A tryptophan lay on a helix of UPF0147 protein AF_2370.1 from Archaeoglobus fulgidus, offering a broad ring for packing and an NH group for hydrogen bonding. Together with nearby helical residues and a short loop, it formed the site for a designed antibody Fv.

Target sequence: MRSMAKKGLEEVLETLDRIIHDETVPRNVRRVASEIKEKLTTTDEVSLEAASAISVLEDISADPNLPMHVRTMIWNLTSQLERISVE

Starting Fv: VH: EVQLVQSGAEVKKPGASVKVSCKASGYFDSFLVTHWVRQAPGQGLEWIGGIFPSFGFTKYRQKFQGRVTMTADTSTSTVYMELSSLRSEDTAVYYCARESVRDGSRYSGLNLDVWGQGTLVTVSS VL: DVQVTQSPSSLSASVGDRVTITCRSSQSLLTYSGKNALSWYLHKPGKAPQLLIYEGSKRASGVPDRFSGSGSGTDFTLTISSLQPEDFATYYCMQSKRIPPTFGQGTKVEIK

Predicted structure:
Amino acid sequence: MRSMAKKGLEEVLETLDRIIHDETVPRNVRRVASEIKEKLTTTDEVSLEAASAISVLEDISADPNLPMHVRTMIWNLTSQLERISVE
Amino acid sequence: EVQLVQSGAEVKKPGASVKVSCKASGYFDSFLVTHWVRQAPGQGLEWIGGIFPSFGFTKYRQKFQGRVTMTADTSTSTVYMELSSLRSEDTAVYYCARESVRDGSRYSGLNLDVWGQGTLVTVSS
Amino acid sequence: DVQVTQSPSSLSASVGDRVTITCRSSQSLLTYSGKNALSWYLHKPGKAPQLLIYEGSKRASGVPDRFSGSGSGTDFTLTISSLQPEDFATYYCMQSKRIPPTFGQGTKVEIK
């Protein structure tokens, strides 16, 4: 259980890093990704923080000015977060 | 110009599964989300879920979680929705719909501008 | 889930009438960039729904200019300036700011 949760978190952090360092992603989205990464790495309640991150990311993905490739990244990220939020 | 063509009507018994297909004729952008929406008799429209065909990433409305599976075959430009453990209240017309493309394909929003013709699924004993 | 409520549930009108349908959301539908995540659809029996209005006020391609959308935040209006025989249908608003996207209960427009 804990080993699988740690692997799931590592995948999430890797995806967040790709978003943070991708200059084709809008600055506000990169900033949100950085904030999510910081919270996930400093929390004692990873599953709760993952659920909070999903809510924020879904609100961002609803914006019609969001580039299509970024929405794809967010759907992938939220899918990963869902797996660790159900613990 | 894209048209979405769905598979034909189905009659099922409670407890069975149904798999509805949605084939794009014309340009198919596998990076656009395909959505599924249903309408039960005398009811309004209800969103079921959506799929990014290129990656198979899905999101489902919570009430369908565990009973619905969406898949895609990008080589045939076809998306599928399978609903299992059917109940009589699942009787509905099921639509696939594609989200709109704005500003020369650089941006998208959840505006359902291309719809399939609908597939009637009847669940009766 | 975000609730959207339409008014009226049904109405009867004559060809040429001005028709107004409202949609109210339980929370603001403004996105971070200031766009309204609300769309309007027309649905006739036996046909697929048809997108009429997106982002609260923008007409979809090929939609006649007698259809217009207005409002912002929580309160939205669809107006048909001169009702035509082909306009009898059920109209739905849909919010798309929060997942799951949700539809209003519909407004049935009947032509006398």

Every structure, and every gain, loss or tie in binding, was estimated by computation rather than measured. A script made each variant from the parent sequence, the best design up to that point. Numbering ran sequentially along each chain. Antibody residues are marked VH or VL, and unmarked residues belong to the target.

## Variant 1: VH F57L

This mutation replaced the ring of VH Phe57, which rested against Thr72 and Asn76, with a smaller aliphatic group. With it present, the antibody's hold on the target was predicted to stay about the same, and the parent sequence was retained.

The leucine reached only Asn76. Some packing was lost elsewhere, while CDR-H3 gained hydrogen bonds to Asn65 and Arg71, which may have compensated.

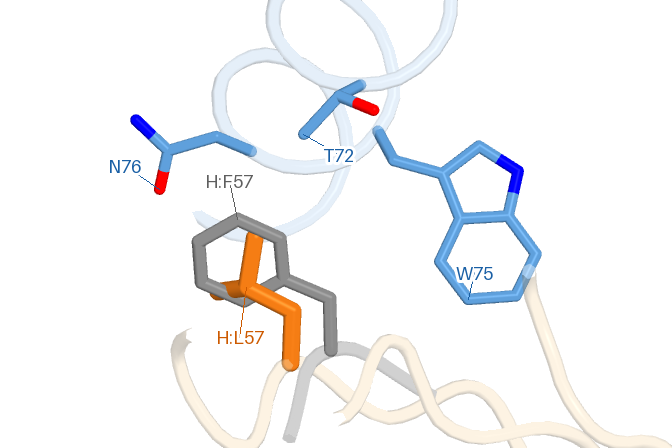
VH F57L with target Thr72, Trp75 and Asn76, the old side chain in gray, the new in orange and the target residues in blue. Throughout, dashed lines are the polar contacts of just the one model drawn; the discussion ignores those that don't recur across predictions.

## Variant 2: VL K35Q

VL Lys35, in CDR-L1, lay against Pro64 of the target loop. Against the parent sequence, glutamine was predicted to win on binding, and it was carried forward.

It made the same contact with Pro64, so the contacts did not explain the gain.

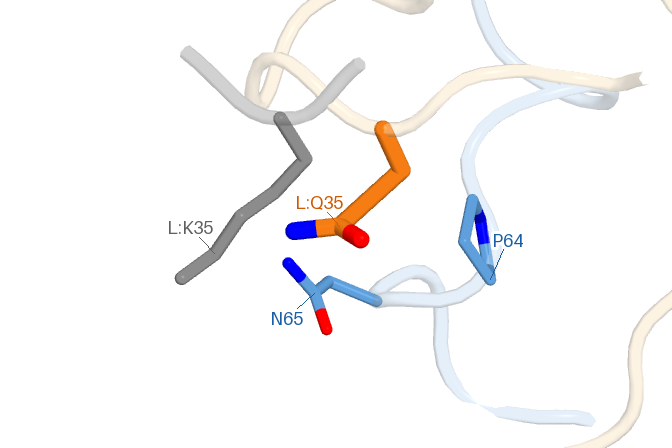
VL K35Q with target Pro64 and Asn65.

## Variant 3: VH Y107S and L110Y

In CDR-H3, VH Tyr107 covered Asn65, Leu66 and Pro67, whereas VH Leu110 had no persistent partner. The model returned improved binding for the pair, and this variant became the parent sequence.

VH Ser107 hydrogen-bonded to the backbone of Asp63 and Leu66 and touched Arg71. VH Tyr110 settled against Ser61, Ala62, Arg71 and Trp75, with hydrogen bonds to Ser61 and Trp75. A hydroxyl-bearing ring plausibly suited this partly polar surface, while serine let the backbones approach. Neither mutation could be credited alone.

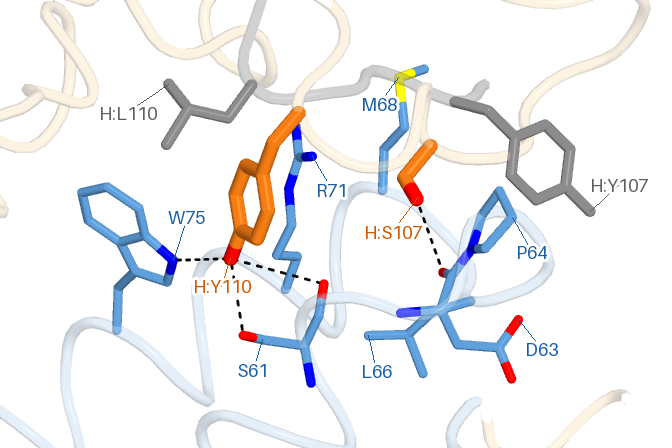
VH Y107S and L110Y with target Ser61, Asp63, Leu66, Arg71 and Trp75.

## Variant 4: VH S107L

Leucine replaced the serine that met Asp63, Leu66 and Arg71. With this mutation, the antibody's grip was expected to loosen, and it was discarded.

VH Leu107 found no lasting contact, and VH Phe31 lost Met68, His69 and Arg71. A bulkier side chain without a hydroxyl probably disturbed the close fit against the target loop.

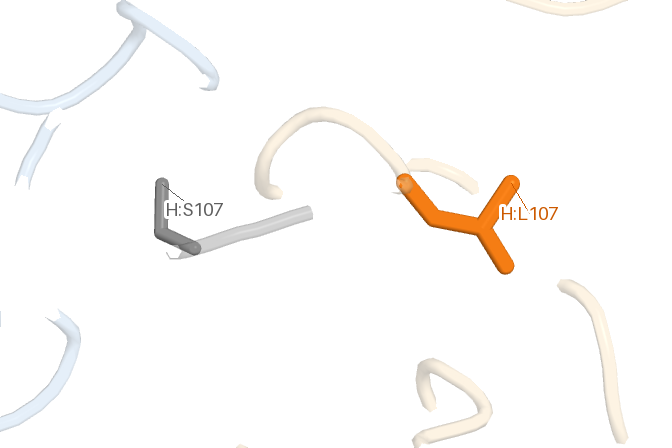
VH S107L, with the old binder superposed on the new pose and no target residue near enough to draw.

## Variant 5: VH F31L and F57L

In the parent sequence, VH Phe31 of CDR-H1 touched Met68, His69 and Thr72, and its backbone bonded to Arg71. VH Phe57 spanned Thr72, Trp75 and Asn76. The double mutant lost on predicted binding and was set aside.

VH Leu31 only grazed Arg71 and Thr72, VH Leu57 left Thr72, and VH Tyr110 lost its bond to Ser61. Removing both rings may have left this helix too thinly covered.

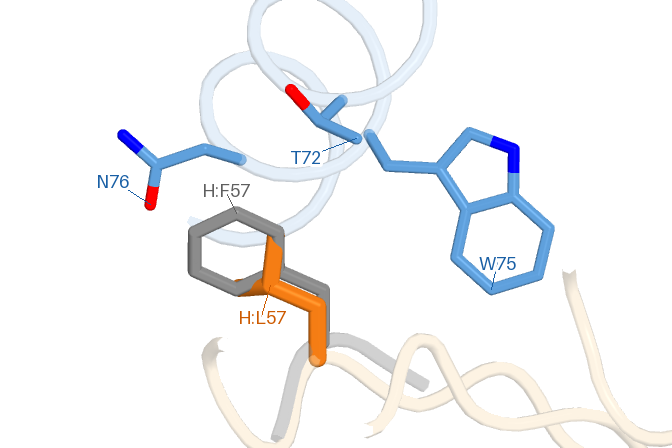
VH F57L with target Thr72, Trp75 and Asn76.

## Variant 6: VH F31L

Here only the ring lying over Met68, His69 and Thr72 was replaced. The model indicated that binding was probably impaired, so the parent sequence stood.

Leucine kept Met68 and the backbone bond to Arg71 but gave up His69 and Thr72. Its smaller surface could account for the loss, if there was one.

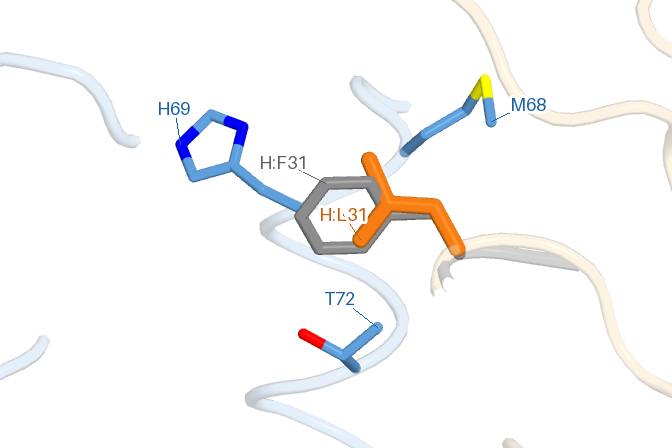
VH F31L with target Met68, His69 and Thr72.

## Variant 7: VH F57L and R106T

VH Phe57 contacted Thr72, Trp75 and Asn76, while VH Arg106 of CDR-H3 leaned on Asn65 and bonded to its backbone. With both replaced, the computed hold weakened, and neither mutation was kept.

VH Leu57 retained only Asn76. VH Thr106 touched Asn65 and Leu66 without the hydrogen bond, and VH Phe31 lost contacts too. Since VH F57L had been neutral earlier, suspicion fell on threonine, although the parent sequence had changed in between.

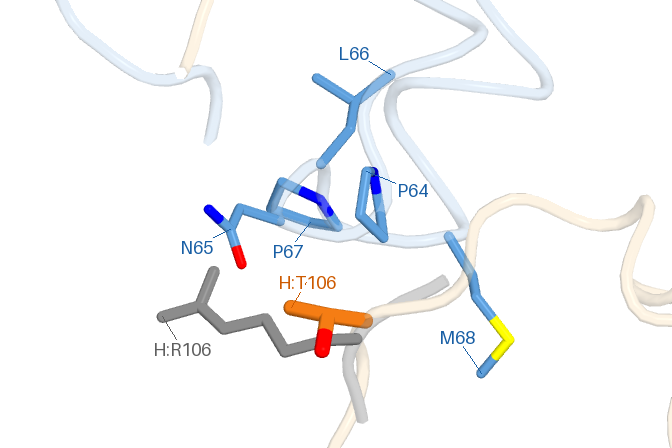
VH R106T with the target stretch from Pro64 to Met68.

## Variant 8: VH F31L, F52I and F57L with VL Q35K

The mutations of variant 5 returned, removing the rings over Met68, His69, Thr72, Trp75 and Asn76. In addition, isoleucine replaced VH Phe52 of CDR-H2, which touched Arg71, Thr72 and Trp75, and VL Gln35, beside Pro64, reverted to lysine. Against the parent sequence, the combination won narrowly on predicted binding, and all four were carried forward.

VH Ile52 kept Thr72 and Trp75, VH Leu57 kept Trp75 and Asn76, and VL Lys35 kept Pro64. VH Leu31 made only glancing contact, but VH Leu32 reached Met68. The smaller side chains may have fitted better as a set, though the contacts did not clearly explain the difference from variant 5.

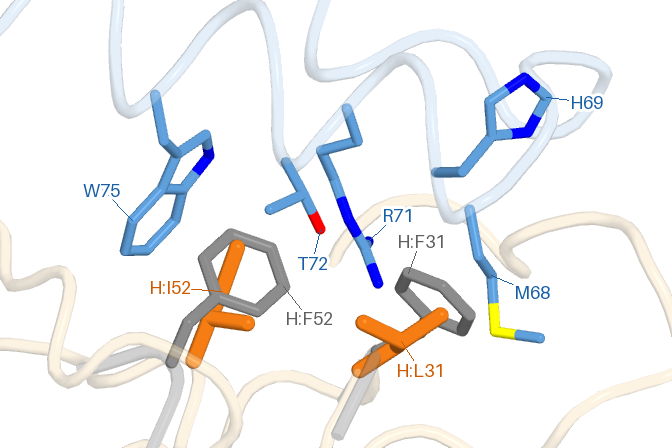
VH F31L and F52I with target Met68, His69, Arg71, Thr72 and Trp75.

## Variant 9: VH E99D

VH Glu99 of CDR-H3 formed a salt bridge with Arg71, and aspartate offered the same charge on a chain one methylene shorter. Modelled binding was severely impaired, and glutamate stayed.

VH Asp99 had no stable contact with the target. The bonds from VH Ser107 to Leu66 and from VH Tyr110 to Ser61 also vanished. The carboxylate apparently needed glutamate's reach to engage the arginine.

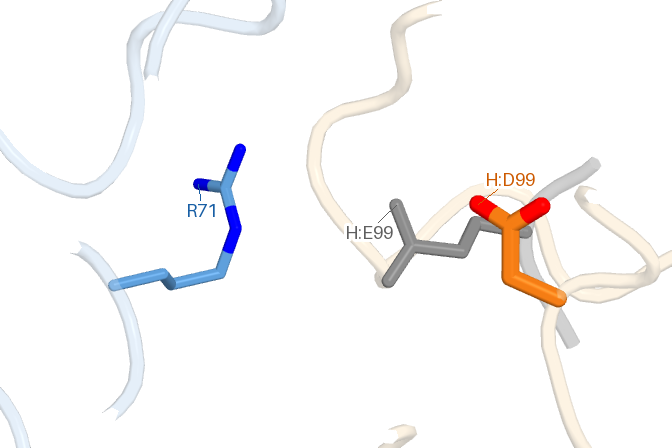
VH E99D with target Arg71.

## Variant 10: VH L31D and R106T

VH Leu31 brushed Arg71 and Thr72, and VH Arg106 rested on Asn65. Provided both mutations were present, the hold was predicted to slacken, and the parent sequence remained.

VH Asp31 hydrogen-bonded to Thr72, and VH Thr106 spread over Asn65, Leu66 and Pro67. However, VL Tyr32 lost its backbone bond to Asp63, and VL Ser33 its bond to Asn65. These more distant losses may have outweighed the local gains.

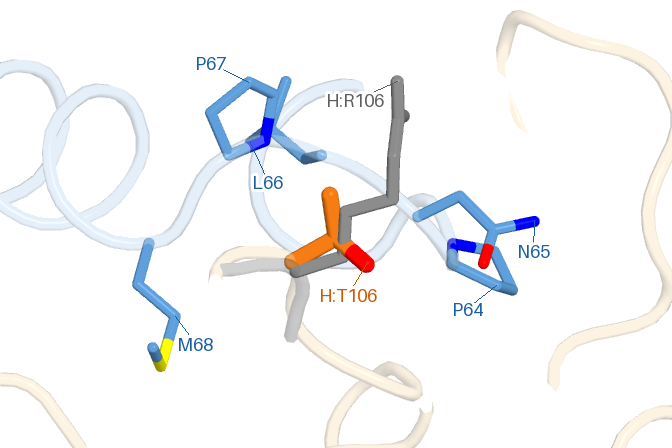
VH R106T with target Pro64, Asn65, Leu66, Pro67 and Met68.

## Variant 11: VH Y110N and VL Y32L

VH Tyr110 bridged Ser61, Ala62, Arg71 and Trp75, while VL Tyr32 of CDR-L1 bonded through its backbone to Asp63. The variant lost heavily to the parent sequence on computed binding and was dropped.

VH Asn110 scarcely reached Arg71, and VL Leu32 touched Ile60 in place of Asp63. Asparagine was probably too small to fill the space left by the ring, although the VL mutation could have shared the blame.

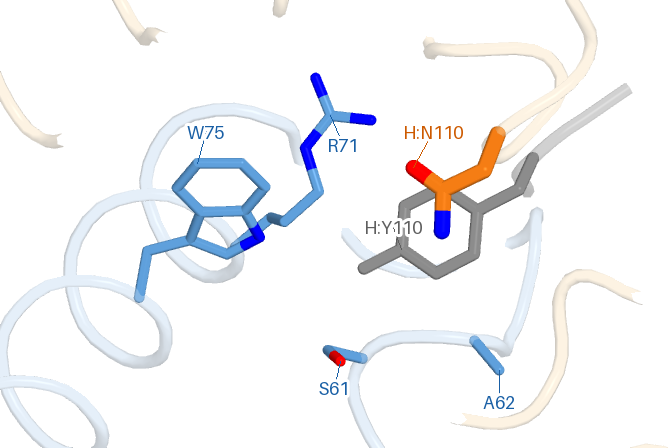
VH Y110N with target Ser61, Ala62, Arg71 and Trp75.

## Variant 12: VH G50Y, V101W and S105Q with VL I99K

VH Gly50 of CDR-H2 lay just within reach of Trp75. In CDR-H3, VH Val101 touched Met68 and VH Ser105 paired with its backbone, while VL Ile99 of CDR-L3 met Glu58. The model gave greatly impaired binding, and the variant was rejected.

No reliable binding geometry emerged, so new contacts could not be assigned. Crowding by the larger side chains was a possible cause, but no single mutation could be implicated.

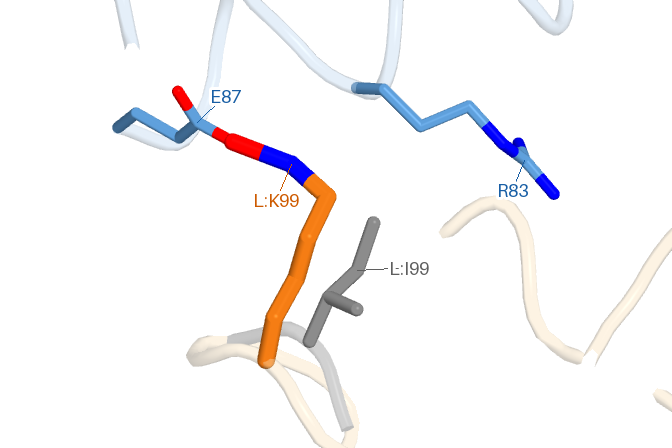
VL I99K with target Arg83 and Glu87, the old binder superposed on the new pose.

## Variant 13: VH R106L and S107I

VH Arg106 lay against Asn65, and VH Ser107 hydrogen-bonded to the backbone of Leu66. With both made hydrophobic, the hold was expected to loosen, and the parent sequence was kept.

VH Leu106 packed against Met68 and bonded to its backbone, while VH Ile107 moved to Pro64 and Asn65. VH Tyr110 lost Ser61 and Arg71. As in variant 4, a larger aliphatic residue at VH 107 may have shifted the loop at the expense of other contacts.

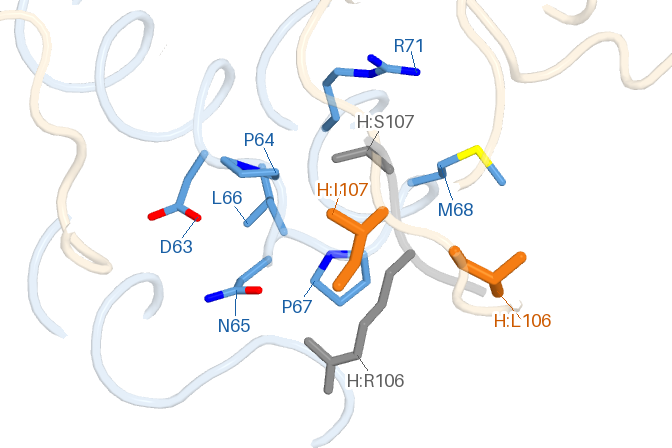
VH R106L and S107I with target Asp63 through Met68 and Arg71.

## Variant 14: VH F55E and VL I99L

VH Phe55 of CDR-H2 rested on Thr72, and VL Ile99 on Glu58. The pair edged out the parent sequence on predicted binding and was adopted.

VH Glu55 only skimmed Thr72, VL Leu99 kept Glu58, and VH Ser107 gained a hydrogen bond to Arg71. The ring at VH 55 thus seemed dispensable, though the small gain could not be assigned to either mutation.

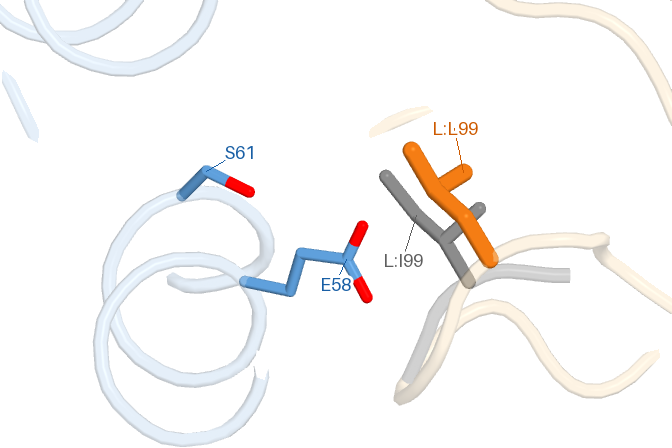
VL I99L with target Glu58 and Ser61.

## What the predictions favored

Variant 14 was the best design overall, with a confidently modelled interface and far better predicted binding than the starting Fv. It carried VH F31L, F52I, F55E, F57L, Y107S and L110Y, together with VL I99L.

Final Fv: VH: EVQLVQSGAEVKKPGASVKVSCKASGYFDSLLVTHWVRQAPGQGLEWIGGIIPSEGLTKYRQKFQGRVTMTADTSTSTVYMELSSLRSEDTAVYYCARESVRDGSRSSGYNLDVWGQGTLVTVSS VL: DVQVTQSPSSLSASVGDRVTITCRSSQSLLTYSGKNALSWYLHKPGKAPQLLIYEGSKRASGVPDRFSGSGSGTDFTLTISSLQPEDFATYYCMQSKRLPPTFGQGTKVEIK

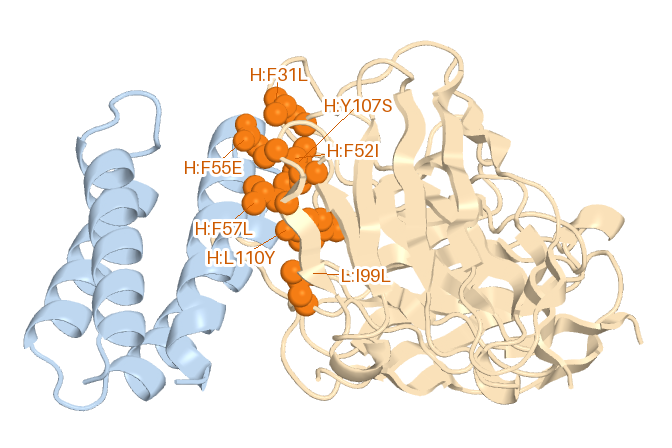
The final complex, with the target in pale blue, the binder in pale orange and side chains that differ from the start as orange spheres.

At the center of the site, the predictions favored a glutamate at VH 99, long enough to reach Arg71, and a tyrosine at VH 110, able to pack and hydrogen-bond between Ser61 and Trp75. Alongside that tyrosine, they preferred a small, polar serine at VH 107.

Around this core, the favored design placed aliphatic residues at VH 33, 52 and 57 against Trp75, and at VH 31, 32 and 101 against Met68. It met Asp63 and Asn65 with small hydrogen-bonding residues, VL Thr31 and VL Ser33, and paired Asp59 with VL Arg98, although these VL positions were never varied.

The predictions argued against shortening VH Glu99 or putting a bulky aliphatic residue at VH 107. They also disfavored the combinations that removed VH Tyr110, replaced VH Arg106 or enlarged several interface residues at once. A new salt bridge from VH Lys59 to Glu82 appeared repeatedly in variants with weaker predicted binding, suggesting that it could not repay damage elsewhere in the interface.